Client: How does a binder grip a mostly helical surface where greasy methionines and leucines lie among charged glutamates and arginines? That is the problem at this site on a TetR family transcriptional regulator from Pseudovibrio.

The target is: MLLRDKRAVKSRSALIEAGLAELPVNPTASLTEIAEIAGIGRATLYRHFASREALIEEILAVSFDDLVNALMPMENENLRGKKAMLRAVELMMPLANKLRFLSTFWVEGERVLSKDPRYAMMENETILAIEQAKQDGDIRKDMPTRWVMNTYDMLIFTAWDMNARGEASIEEVTRLLTTTFFEGVSPKS

The starting 66-residue minibinder is: SSLLERLIAAYRSLSFDEKVALARETGEGGPFTPLIEGAAEAVAYLERKAPSSPAAAEFLRRLRAM

Predicted complex (target, then binder):
Amino acid sequence: MLLRDKRAVKSRSALIEAGLAELPVNPTASLTEIAEIAGIGRATLYRHFASREALIEEILAVSFDDLVNALMPMENENLRGKKAMLRAVELMMPLANKLRFLSTFWVEGERVLSKDPRYAMMENETILAIEQAKQDGDIRKDMPTRWVMNTYDMLIFTAWDMNARGEASIEEVTRLLTTTFFEGVSPKS
Amino acid sequence: SSLLERLIAAYRSLSFDEKVALARETGEGGPFTPLIEGAAEAVAYLERKAPSSPAAAEFLRRLRAM
């Protein structure tokens, strides 16, 4: 690989890292502002990304790949229902700073990532885990599975954002997510 | 109970690559989106896909062997 090619790989990675870090806290940041943060000149920027949308799409792809890789240990663990849902949370929370991007840009993420077959696979895994949790009595049978899945996803997004903002530790956001999802926010009698 | 449990068991018998192939061949929303409507609906969906999806056909073969 030519030295110029190695610099191009580093420049692309620097732009992705800068966007990943900046866009969640400054969603209106321009492409040139991201390049400035990364220390990348304007000509080099446009060689890698034709638009702000193209950069966001690439960061979404990288963030999703990180999510898939973080969950891979579960393929060998044979967990079901509630235990599978809790294990997924445990594996995802340490990566909050990287995965927070998915929560900030979830509308764009759904549009872009729905074409990746791994996205459909993860949705299916979640649906199956929820159905098992209903069978096991851990989730109410009278709640629609799509509602339960969306609630689980949004609580994960909330936990990622709180941890990435420094508002609570990984341990605390995991506890808050788990309690809210399986028990709610009301005290029990 | 039995059909849903067999669907889950058949799915868990798939490797990661087989799960990805099944998702790719059966379309957006995945092979078990109809499961939200019930286990019988999920099977019917896979049966409709099987003529054009080797992954769906193999899944159904495993399901029926259970």

Consultant: It has to cover nonpolar patches while leaving charges with partners or water. All structures here are computed, and each effect comes from comparing modelled interfaces rather than from measurement.

Client: What does L4K/Y11K do?

Consultant: In binder helix 1, L4 rests against target Q135, while Y11 touches target L128 and hydrogen-bonds to E125. Predicted binding is weaker, with no reliable placement of the mutant. Lysines may cover these surfaces poorly, though neither replacement is isolated here.

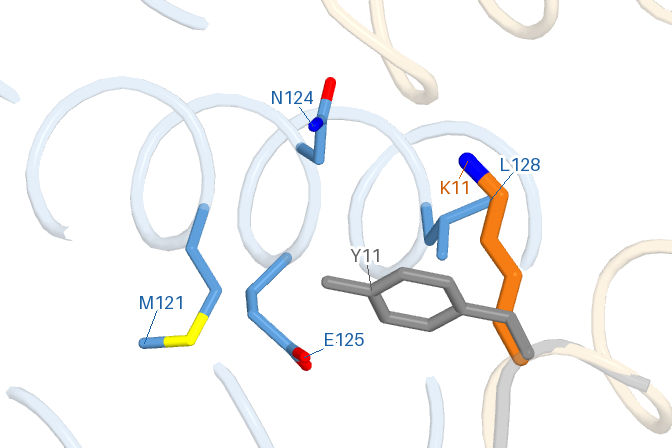
Y11K overlaid on the earlier pose near target E125 and L128, with the old side chain gray, the new one orange and target residues blue. Only one of the repeated predictions is pictured each time, with dashes for its possible hydrogen bonds; the text goes by what most predictions agree on, which may be fewer bonds.

Client: And K19M/F32Y?

Consultant: K19 in binder helix 2 forms salt bridges with target E75 and E125. F32 in helix 3 contacts target L128 and N124, with a backbone hydrogen bond to the latter. The pair is predicted to be very damaging, leaving the binding geometry uncertain. Either the lost charge or the added hydroxyl could be responsible.

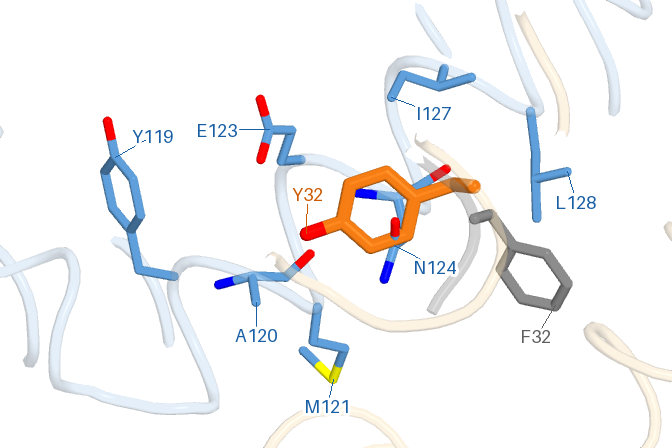
F32Y overlaid on the earlier pose near target N124, I127 and L128.

Client: What about L4Q alone?

Consultant: This replaces the leucine beside target Q135 and is predicted to be harmful. No dependable arrangement emerges, but leucine's particular nonpolar shape may matter here.

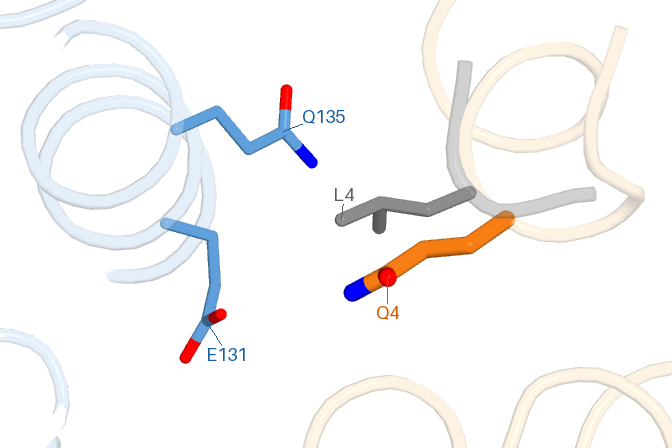
L4Q beside target E131 and Q135.

Client: How does K19E fare?

Consultant: The lysine lies against target M121 while pairing with E75 and E125. Predicted affinity is far lower. The model cannot settle on a complex, plausibly because the two target glutamates repel a new negative charge.

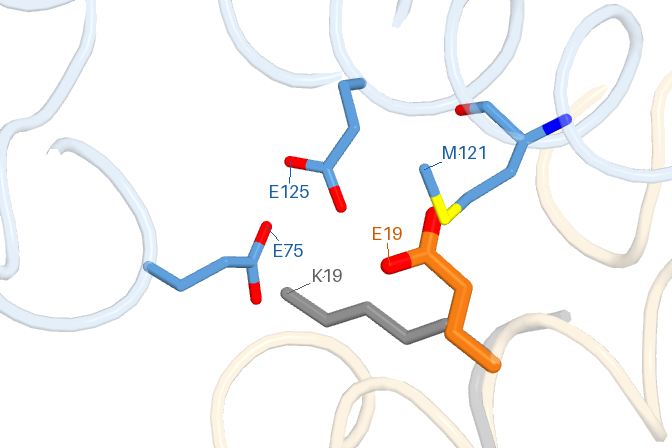
K19E overlaid on the earlier pose near target E75, M121 and E125.

Client: And another charge reversal, R24D?

Consultant: R24 in binder helix 2 touches target P117. The replacement is predicted to be helpful and enters the working design. Aspartate keeps that contact, while binder R12 gains a salt bridge to target E125 and binder F32 reaches target I127. The benefit may therefore come indirectly, from a shift in seating.

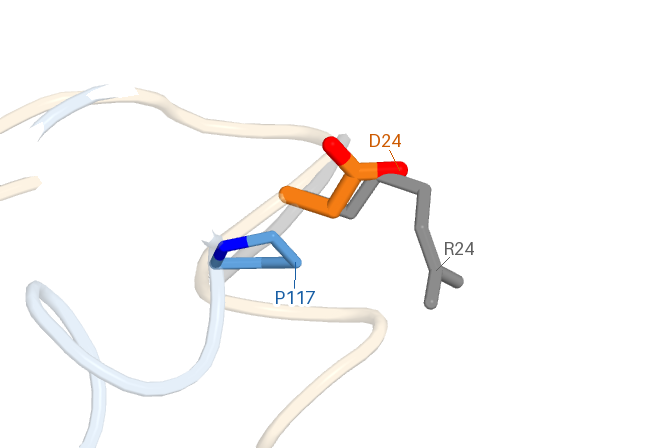
R24D beside target P117.

Client: From there, what does E5Y/F16T do?

Consultant: E5 in binder helix 1 pairs with target R80, and F16 in helix 2 covers target M72, E75 and M121. Predicted binding is much weaker, without a trustworthy structure. Losing the salt bridge, the ring over the methionines, or both could explain it.

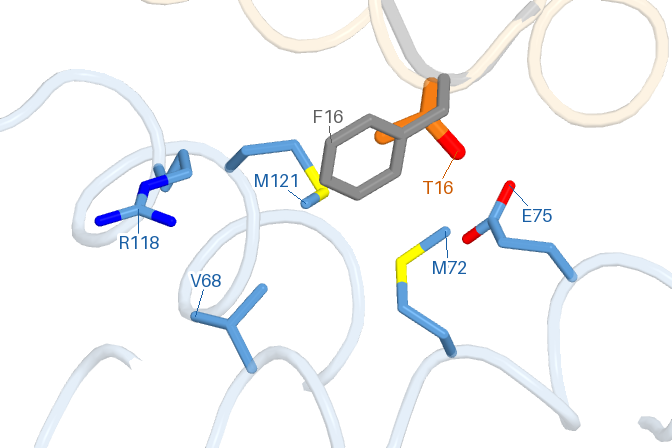
F16T overlaid on the earlier pose near target M72, E75 and M121.

Client: What about R12E/F32M?

Consultant: Binder R12, in helix 1, pairs with target E125, and binder F32 lies against target N124, I127 and L128. This mutant is predicted to be very harmful, and its contacts are unresolved. Charge repulsion and loss of the flat ring are both plausible causes.

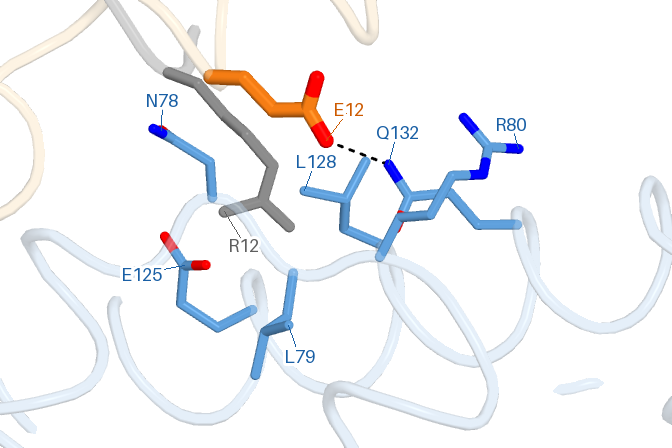
R12E near target N78, L79 and E125.

Client: And A23V?

Consultant: A23 in binder helix 2 sits against target A120 and M121. Predicted affinity is much lower, with no convincing fit. Valine branches right beside the backbone, which may crowd the interface or strain the helix.

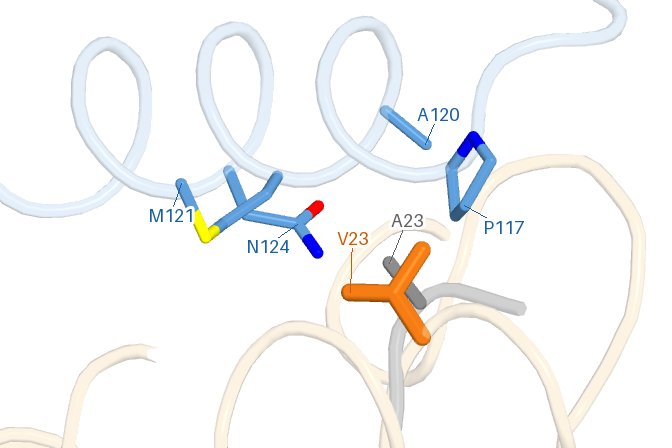
A23V near target P117, A120, M121 and N124.

Client: What happens with F16S?

Consultant: This removes only the ring covering target M72, E75 and M121, and is predicted to be very damaging. The mutant's placement is uncertain, but small, polar serine probably leaves the methionines uncovered.

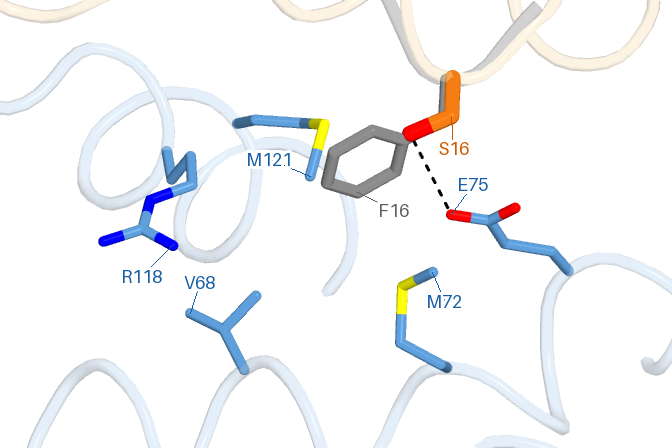
F16S near target M72, E75 and M121.

Client: How about E5Q/L35Y?

Consultant: Binder E5 has its salt bridge to target R80, while L35 in helix 3 only grazes target L128. Predicted binding is far weaker, and no clear complex results. Neutralizing the charge may cost attraction, or tyrosine may be too bulky.

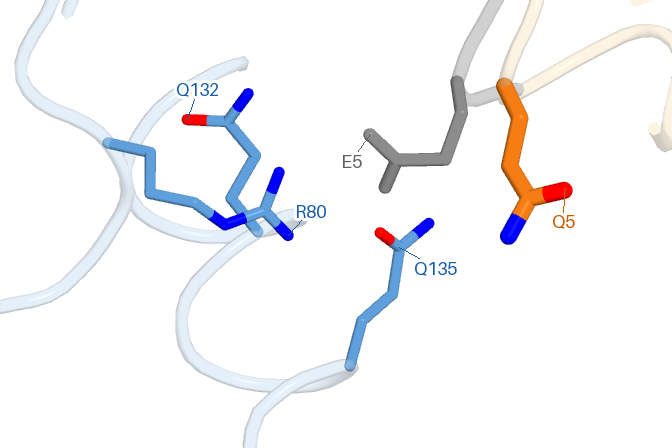
E5Q near target R80, Q132 and Q135.

Client: And F16W/A23F?

Consultant: Binder F16 covers target M72, E75 and M121, and binder A23 meets target A120 and M121. The pair is predicted to be highly advantageous, and both join R24D in the working design. Those contacts persist, with W16 also reaching target V68 and R118, and F23 adding target P117 and N124. Binder G29 and F32 gain backbone hydrogen bonds to target N124, although binder R12 and K19 lose their salt bridges to target E125. Broader aromatic coverage probably outweighs those losses, but neither ring can take sole credit.

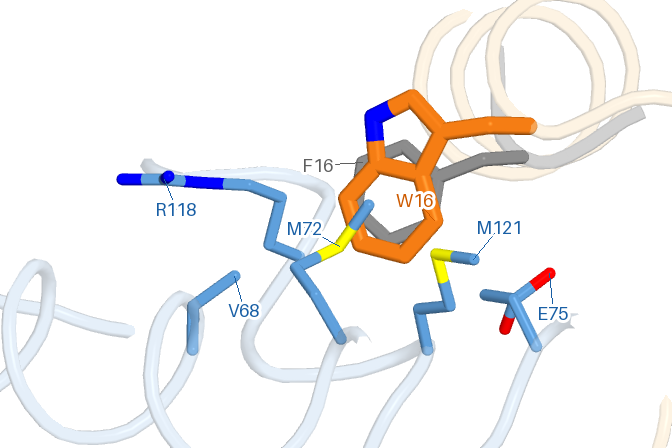
F16W among target V68, M72, E75, R118 and M121.

Client: What does R12K/G30R do on that background?

Consultant: Binder R12 now hydrogen-bonds to target N78 and the L79 backbone, while G30, in a binder loop, brushes target A120 and N124. Predicted affinity is far lower. K12 keeps only the L79 bond, and R30 forms a salt bridge with target E123, but binder G29 loses its bond to target N124. The new charge pair apparently cannot repay the lost hydrogen bonds, and the loop may need glycine's flexibility.

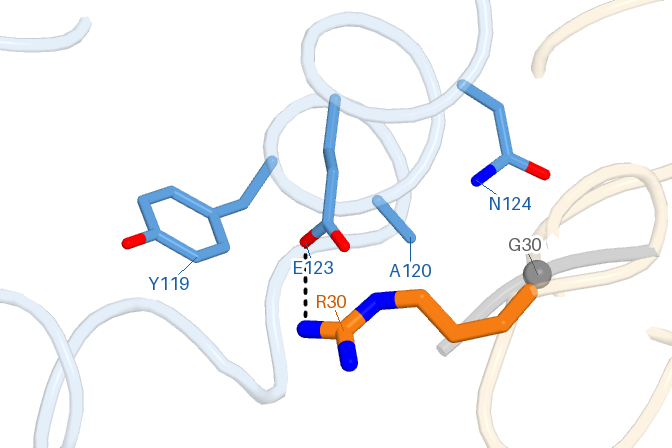
G30R near target A120, E123 and N124.

Client: And L4A/F23V?

Consultant: Binder L4 now touches target E131, and binder F23 spans target P117, A120, M121 and N124. The mutant is predicted to be very harmful and cannot be placed reliably. Both side chains shrink, so lost coverage is plausible, and valine may again suit this helix poorly.

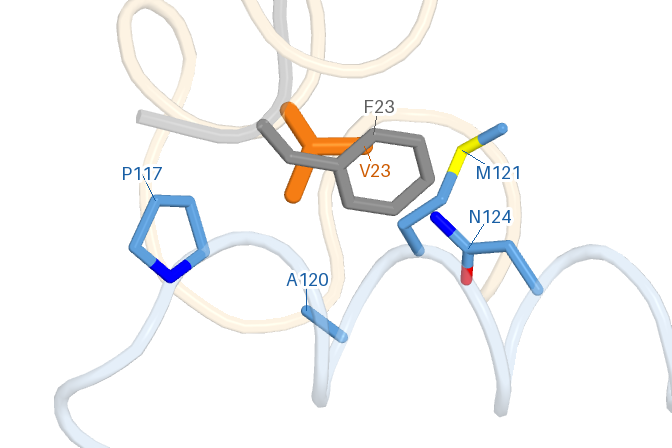
F23V near target P117, A120, M121 and N124.

Client: What about G30E/F32E?

Consultant: Binder G30 skims target A120 and N124, while binder F32 rests on target N124 and L128. Predicted binding is much weaker, with the geometry unresolved. Burying a charge against leucine is likely costly, and replacing glycine may distort the loop.

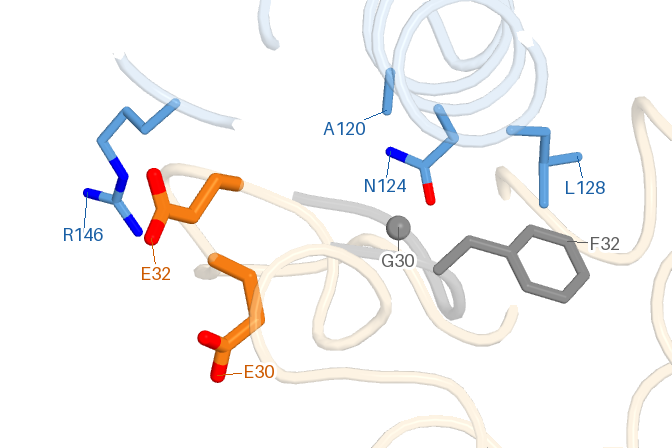
G30E/F32E overlaid on the earlier pose near target A120, N124, L128 and R146.

Client: How does K19R/F32H fare?

Consultant: Binder K19 pairs with target E75 and touches M121, and binder F32 covers target N124 and L128. Together the replacements are predicted to be very damaging, with no dependable contacts to inspect. Charge and a ring both survive, so arginine's shape or histidine's polarity may be at fault.

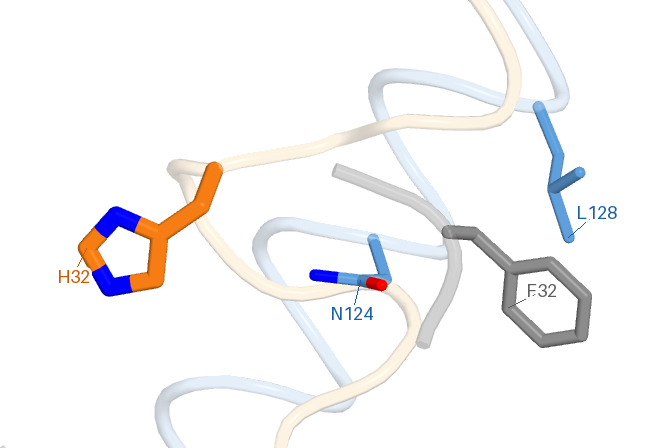
F32H overlaid on the earlier pose near target N124 and L128.

Client: And L4M?

Consultant: The leucine lies against target E131. With methionine, predicted affinity is much lower. M4 makes only glancing contact with target Q135, binder E5 loses its salt bridge to target R80, and binder L35 leaves target I127. Leucine may help seat the helices, though these changes do not fully explain so large an effect.

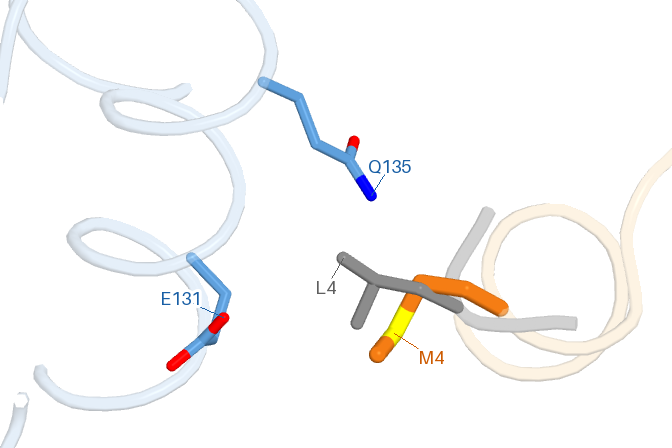
L4M beside target E131 and Q135.

Client: What does F23Y/I36V do?

Consultant: Binder F23 covers target P117, A120, M121 and N124, and I36 in helix 3 touches target T145. Predicted binding is stronger, so both replacements enter the working design. Each keeps the same partners. Binder V20 gains contact with target P117 and M121, while binder L4, E5 and Y11 lose their respective interactions with target E131, R80 and L128. A subtle repacking is possible, but the contacts do not clearly explain the gain or show which replacement supplies it.

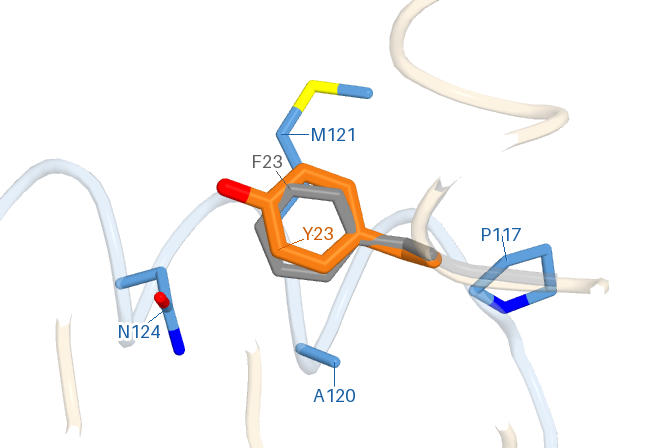
F23Y near target P117, A120, M121 and N124.

Client: Which design comes out best overall?

Consultant: The one carrying F16W/A23Y/R24D/I36V. Its interface is confidently modelled, and predicted binding is far stronger than at the start.

Its sequence is: SSLLERLIAAYRSLSWDEKVALYDETGEGGPFTPLVEGAAEAVAYLERKAPSSPAAAEFLRRLRAM

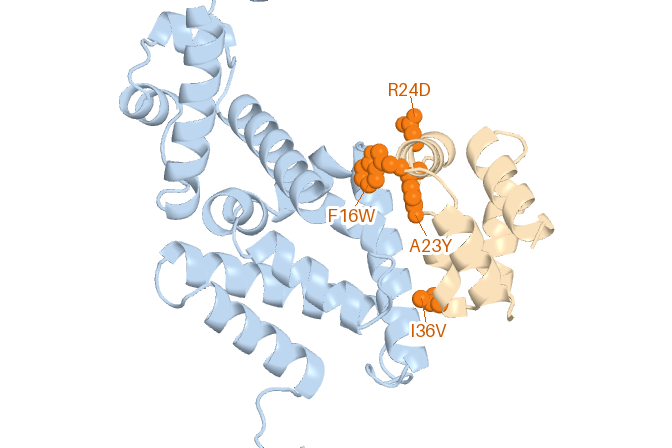
The final complex, with the target pale blue, the binder pale orange and side chains that differ from the start as orange spheres.

Client: So what does this target want from a binder?

Consultant: The predictions favor large aromatics on binder helix 2, flanking target M121: tryptophan at 16 toward target V68 and M72, and tyrosine or phenylalanine at 23 toward target P117 and N124. They also favor binder K19 opposite target E75, and aspartate over arginine at 24.

Around that center, they favor keeping binder Y11 by target E125, binder R12 by the target's N78 and L79 loop, and binder G30 and F32 by target N124, although that evidence comes entirely from paired replacements. Leucine is preferred at binder position 4 over every alternative tried, even though its direct contact is absent from the final model.

On the binder, the predictions argue against small polar residues at 16, negative charge at 19 and valine at 23. They also caution against assuming that a similar side chain is safe, or that an extra salt bridge makes a better interface.